# Designing a minibinder for transaldolase B

A tyrosine near the end of the target chain brings an aromatic ring to a site rich in leucine and isoleucine. The target is transaldolase B from Gammaproteobacteria, or possibly one domain of it, and the binder is a 78-residue miniprotein.

Target sequence: MLFSFAQARACAEAGVYLISPFVGRILDWYKANGDKKEFAPHEDPGVVSVSEIYQYYKQHGYETVVMGASFRNVGEIIELAGCDRLTIAPALLKELAESEGALERKLSLYRAK

Starting binder: RRLSASERNYITLQLIRVFAKASEEEGLPVASIVLSIDRDGDVRVEFSVDGGDNDEPGPRLRRELQRAARRILRELRA

This is the structural model for those sequences.
């Protein structure tokens, strides 16, 4: 089930405790239905969608928990690690452990700001 | 004591790495994990195993995660 911004706003206004956008399924839809076959993590439509929802919730003081789920790649996880909760499959968990050097550099740059 | 969004991102990713290494060393048949960390650095980890309900890490792994979280928080504040 794809999860739209309008649905996310309605859930927050209704006081729903938790939403769980399926990040990789959004990506799958765009790959199957659009012209673009590859997306950088920051261009990934699943990442963009969930990031916009998360930022909207925090800007408006909503307490609804945002849980990123159904990730297709570690780039999606790296971009969305700061949300409230993550569900991560074992293969991606192992891949994250192996990529720690590149991850540390990116996060150090965020801290400097 | 409030963590920024980028600090939460960083510490969350580091804790994922700690859990991944420890779970592999223990041979846990993890199917997925759910991890969160609040602004005070309190860590909550749940994981599922093949064919089972959600579970929580044992005392040893939980202590390792909490120690890692507190160490990273001190490093971010230094």

All structures and binding effects described here come from computational prediction rather than measurement.

At the start, the binder's first helix places S6 against that tyrosine, target Y110, while binder L13, I16, F19 and A20 meet nonpolar target side chains. The binder's first strand pairs with the target backbone at I88. Each candidate is built from the incumbent, the best design so far, and compared with it.

## 1. V34→L

What does V34→L do in the binder's first strand? Predicted binding is about the same, so the starting design stays. Leucine rests against target M67 and R85 just as valine does, and its extra carbon finds no new partner. A salt bridge appears elsewhere, between binder E24 and target K94, without evident benefit.

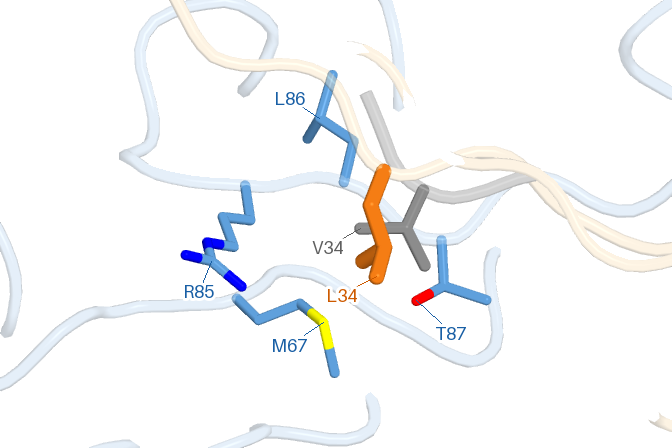
V34→L beside target M67 and R85, with the old side chain gray, the new one orange and target residues blue. In every panel, a dashed line is a polar contact in that particular model; the description keeps to bonds found in a majority of the models.

## 2. L13→W and L35→W

How does the binder take two tryptophans, L13→W in its first helix and L35→W in its first strand? This candidate is expected to be a weaker binder and is dropped. Binder L13 normally nestles among target I78, A81, L103 and L107, whereas L35 only grazes target D84, R85 and L86. The mutant cannot be placed reliably on the target, so its contacts are unknown. Crowding by either bulky ring is a plausible cause.

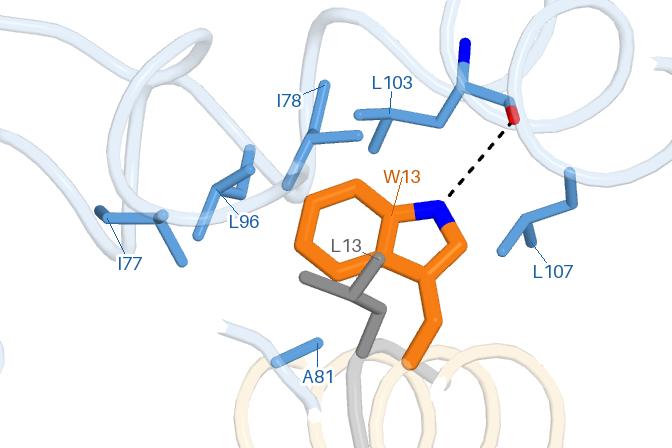
L13→W with target I78, A81, L103 and L107.

## 3. A5→Y and R17→K

What follows from A5→Y and R17→K, both in the first helix? The candidate is predicted to bind better and becomes the incumbent. Alanine 5 has no lasting contact, but tyrosine reaches target Y54 and G82 and hydrogen-bonds to the backbone of E79. Lysine keeps the positive charge at position 17, trading a salt bridge with target E100 for one with E104 and lying against L103. The added aromatic surface may explain the gain, though the two mutations are not separated.

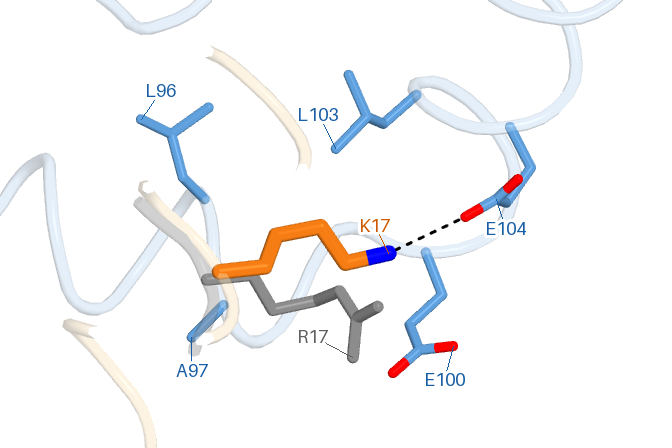
R17→K with target E100, L103 and E104.

## 4. N9→A and I37→L

Does it matter if N9→A shortens a helix side chain while I37→L reshapes one in the strand? It does: a stronger binder is expected, and both mutations carry forward. Alanine gives up asparagine's hydrogen bond to the backbone of target I78 but still touches A81 and Y110. Position 37 loses its faint contact with target D84.

Elsewhere, binder Y5 gains a hydrogen bond to the backbone of target G82, binder L13 reaches target Y110, and binder L76 meets target R111. A small residue at 9 may let the helix settle closer, although L37 could also contribute.

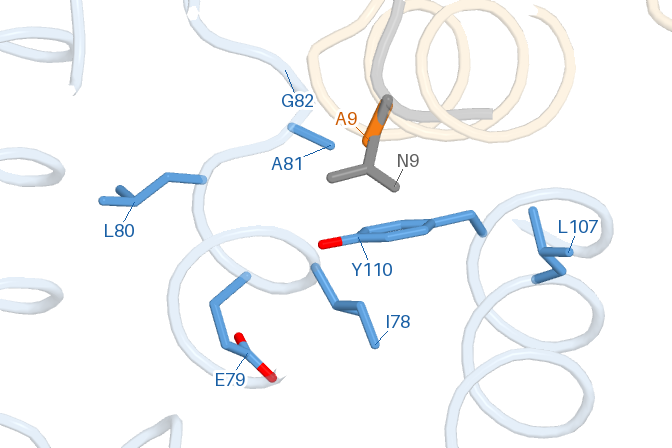
N9→A with target I78, A81 and Y110.

## 5. L35→I

What happens when L35→I moves a side-chain branch closer to the strand's backbone? The prediction hardly shifts, and the incumbent stands. Leucine only brushes target D84, while isoleucine lies against target L86 and forms a backbone hydrogen bond with it. Such branching generally suits strands, yet the added contacts bring no clear advantage.

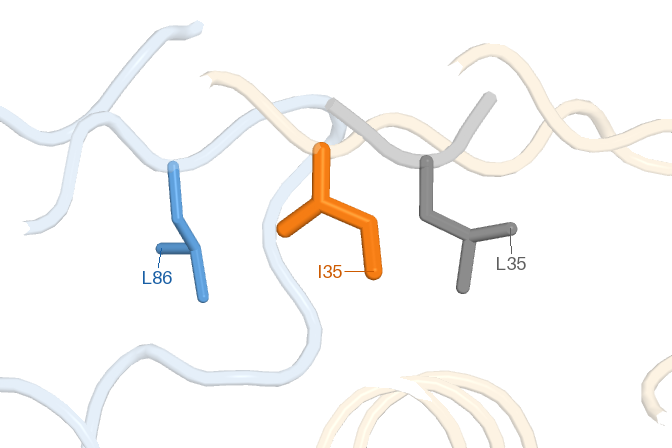
L35→I near target L86, with the old binder laid onto the new pose.

## 6. A9→L and I16→L

How do A9→L and I16→L fare together in the first helix? With both, the design is predicted to bind worse, so neither is kept. Position 9 still meets target A81 and Y110, and position 16 still meets I88 and L96. However, binder Y10 and L13 lose target Y110, and binder Y5 loses its hydrogen bond to target G82. The larger residue at 9 may prop the helix away, but the change at 16 cannot be excluded.

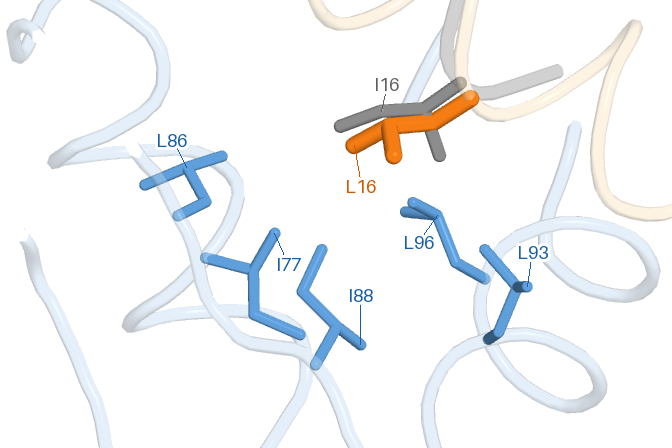
I16→L with target I88, L93 and L96.

## 7. R8→G

What if R8→G removes a side chain from the first helix altogether? Binding is expected to be much as before, and R8 stays. Arginine touches target G82, hydrogen-bonds to its backbone and forms a salt bridge with D84, whereas glycine merely skims A81 and G82. These polar interactions may be worth little on balance because water competes for the same groups.

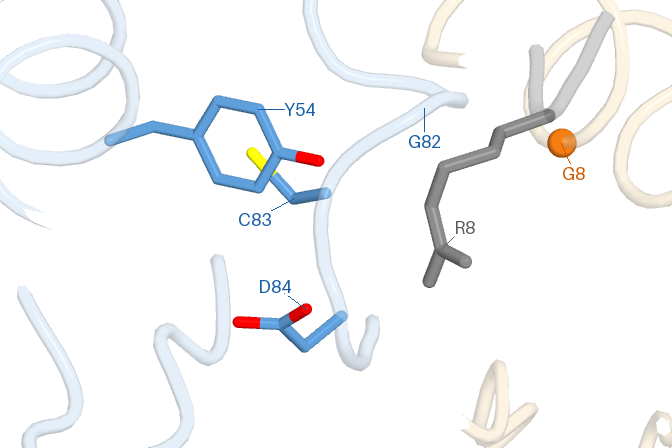
R8→G with target G82, C83 and D84.

## 8. Y5→F and A31→G

What comes of pairing Y5→F in the helix with A31→G in the strand? The candidate is predicted to bind about as well as the incumbent, which remains. Phenylalanine preserves the ring's contacts with target Y54, L80, G82 and Y110 but lacks the hydrogen bonds to the E79 and G82 backbones. Glycine 31, like alanine, has only marginal contact with target I88, and it also brushes P90. This suggests that the hydroxyl at position 5 is dispensable.

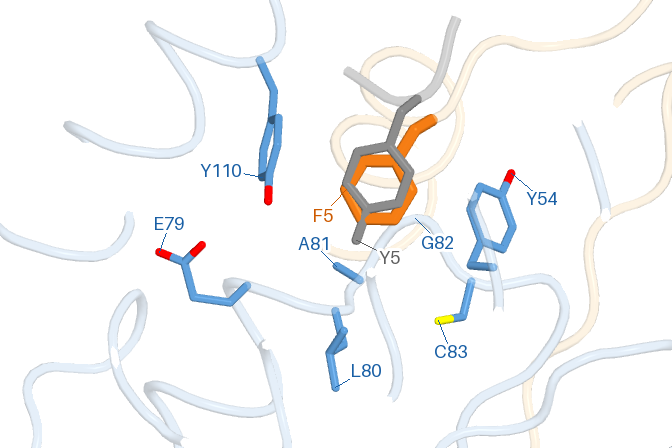
Y5→F with target Y54, E79, L80, G82 and Y110.

## 9. L13→M and V30→A

Where do L13→M in the helix and V30→A in the strand lead? They give what is expected to be a weaker binder and are set aside. Methionine keeps most of leucine's partners, adding target L96 but losing Y110, and alanine 30 just grazes target P90. Binder Y10 loses its hydrogen bond to target R111, and binder Q14 and A20 part from target L107 and L93, respectively. A new hydrogen bond from binder S36 to target R85 does not compensate. Flexible methionine may seat the helix less well, though its effect is not isolated.

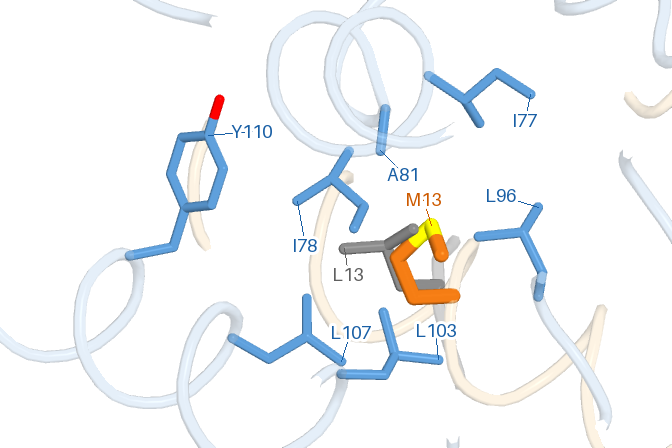
L13→M with target I78, L96, L103, L107 and Y110.

## 10. Y5→F and E75→N

How does Y5→F behave alongside E75→N in the second helix? Predicted binding is essentially level, leaving the incumbent in place. Again the ring keeps its neighbors without its hydrogen bonds. Binder position 75 goes from a glancing contact with target R111 to a backbone hydrogen bond, while binder Y10 loses its own bond to that arginine. Those changes may offset each other.

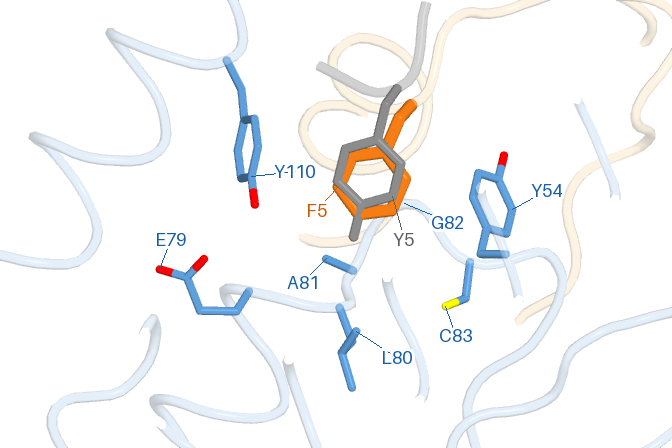
Y5→F beside target Y54, L80, G82 and Y110.

## 11. L13→F

What does an aromatic ring do when L13→F is the only mutation? This candidate is predicted to bind far worse and is discarded. Phenylalanine still meets target I78, A81, L103 and L107 but loses Y110. Binder Y10 also loses its contact with target Y110 and its hydrogen bond to R111, and binder Q14 separates from target L107. The rigid ring probably fits this pocket poorly and displaces neighboring parts of the helix, so shape appears to matter as well as hydrophobicity.

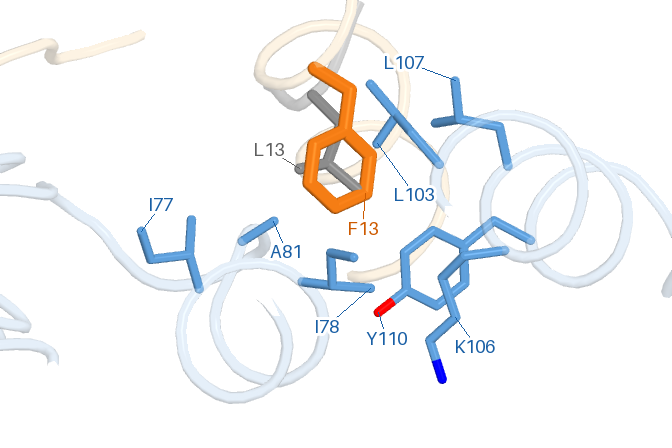
L13→F with target I78, A81, L103, L107 and Y110.

## 12. E24→D

Does shortening an acidic side chain in the first helix, E24→D, make a difference? No appreciable change in binding is predicted, and E24 is retained. Glutamate scarcely reaches target K94, and aspartate has no persistent contact, so there seems little to lose. Binder S36 gains a hydrogen bond to target R85, to no clear effect.

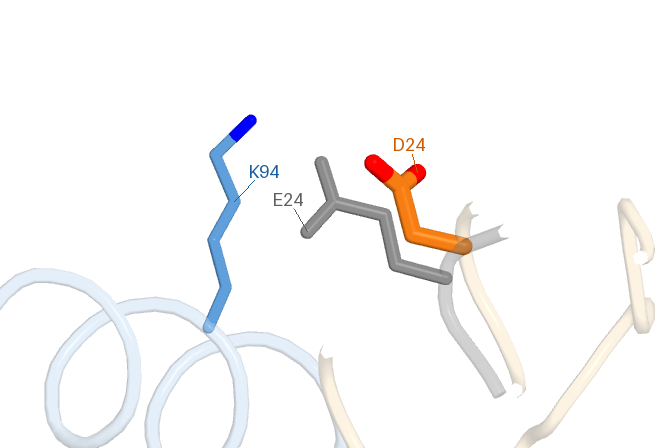
E24→D with target K94.

## 13. A31→L

What results from A31→L, a larger nonpolar residue in the first strand? The design is expected to be a stronger binder and takes over as incumbent. Where alanine hardly meets target I88, leucine forms a backbone hydrogen bond with it and leans on L93. Nearby, binder loop residue L28 settles against target P90, L93 and K94, although binder Y5 loses its bond to target G82. The gain belongs to this mutation, probably because it joins strand pairing to a nonpolar cluster around target L93.

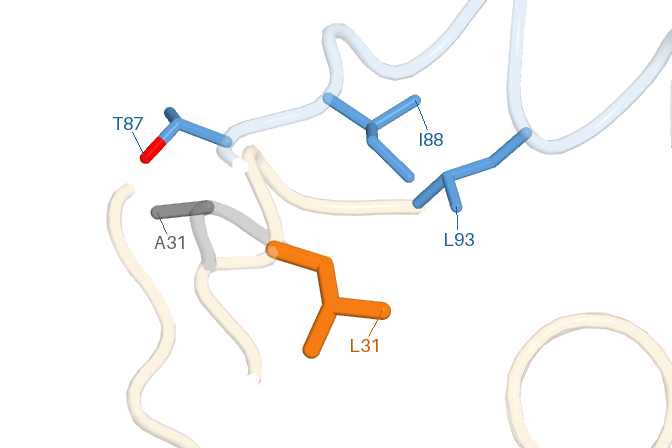
A31→L with target T87, I88 and L93.

## 14. P29→W

How does the loop before that strand respond to P29→W? Weaker binding is predicted, so proline stays. Tryptophan turns proline's light touches on target I88, A89 and P90 into firmer contact, but binder L28 loses target P90, L93 and K94. Binder F19 now touches target L93, and binder R8 hydrogen-bonds to the backbone of target C83, without making up the difference. Proline's rigidity may hold the loop in a shape that presents L28 to the target.

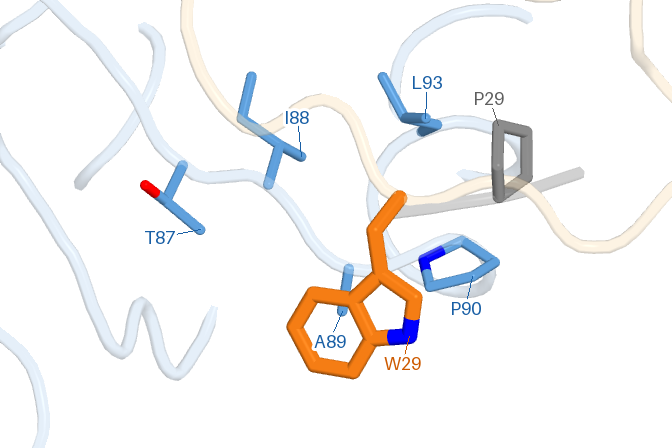
P29→W with target I88, A89, P90 and L93.

## 15. K17→R and I33→A

What if K17→R restores the helix's arginine while I33→A trims the strand? The pair is predicted to bind worse and is not adopted. Arginine keeps lysine's contacts with target L103 and E104. Position 33 switches its backbone hydrogen bond from target L86 to I88, binder L28 loses target P90 and L93, and binder Y5 loses target Y110. New backbone-directed bonds from binder Y5 and R8, and a contact from F19, do not rescue it. A shifted strand is a plausible cause, but arginine may share responsibility.

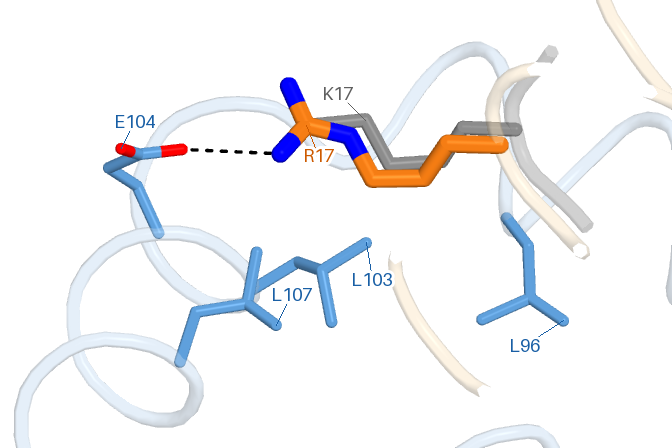
K17→R with target L103, E104 and L107.

## 16. K21→R and L35→I

What do two conservative mutations, K21→R in the helix and L35→I in the strand, add up to? The result is expected to be a weaker binder, and the incumbent holds. Neither residue at 21 makes a steady target contact. Isoleucine 35 again exchanges a slight touch on target D84 for a backbone hydrogen bond with L86. Binder Y5, R8 and F19 gain contacts, but L28 comes away from target P90, L93 and K94. Since L35→I is neutral in candidate 5, any cost from it may depend on the loop contacts acquired since, and R21 cannot be ruled out.

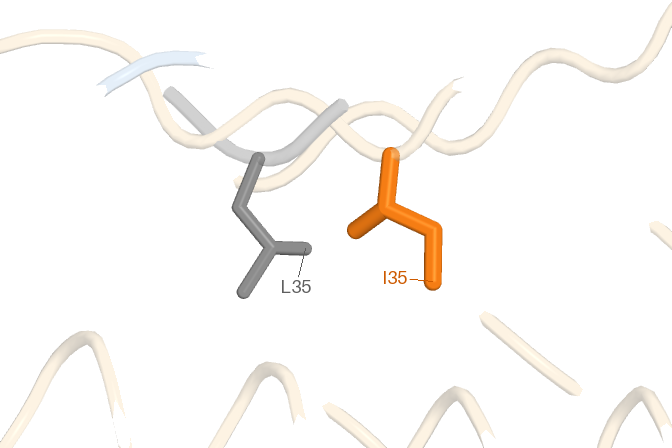
L35→I, with the old binder laid onto the new pose and no target residue near enough to draw.

## The resulting design

Candidate 13 is the best overall, carrying A5→Y, N9→A, R17→K, A31→L and I37→L. It is predicted to bind far better than the starting design, and its interface is modelled with confidence.

Final binder: RRLSYSERAYITLQLIKVFAKASEEEGLPVLSIVLSLDRDGDVRVEFSVDGGDNDEPGPRLRRELQRAARRILRELRA

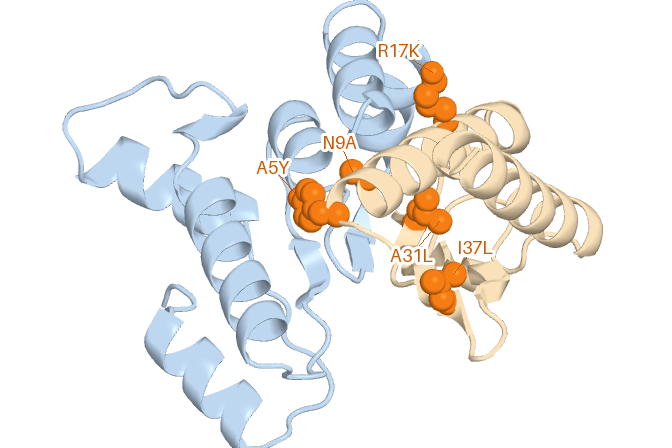
The whole final complex, with the target pale blue, the binder pale orange and side chains that differ from the start as orange spheres.

## What this target wants from a binder

Along the binder's first helix, the predictions favor leucine at 13, in the pocket formed by target I78, A81, L103, L107 and Y110. They also favor an aromatic ring at 5, with or without a hydroxyl, a small residue at 9, isoleucine at 16 and lysine at 17 near target E104, although these preferences rest on paired mutations. Binder positions 8, 24 and 34 tolerate the replacements tried.

Along the first strand, the favored arrangement pairs the backbones of binder L31 and I33 with target I88 and L86. Leucines at binder 28 and 31 cover target L93, with P29 perhaps shaping the loop between them.

The predictions argue against aromatic bulk at 13, most clearly phenylalanine, and against tryptophan at 29. More broadly, they disfavor changes that draw the helix off target Y110 or lift binder L28 from target P90 and L93, even when new hydrogen bonds appear elsewhere.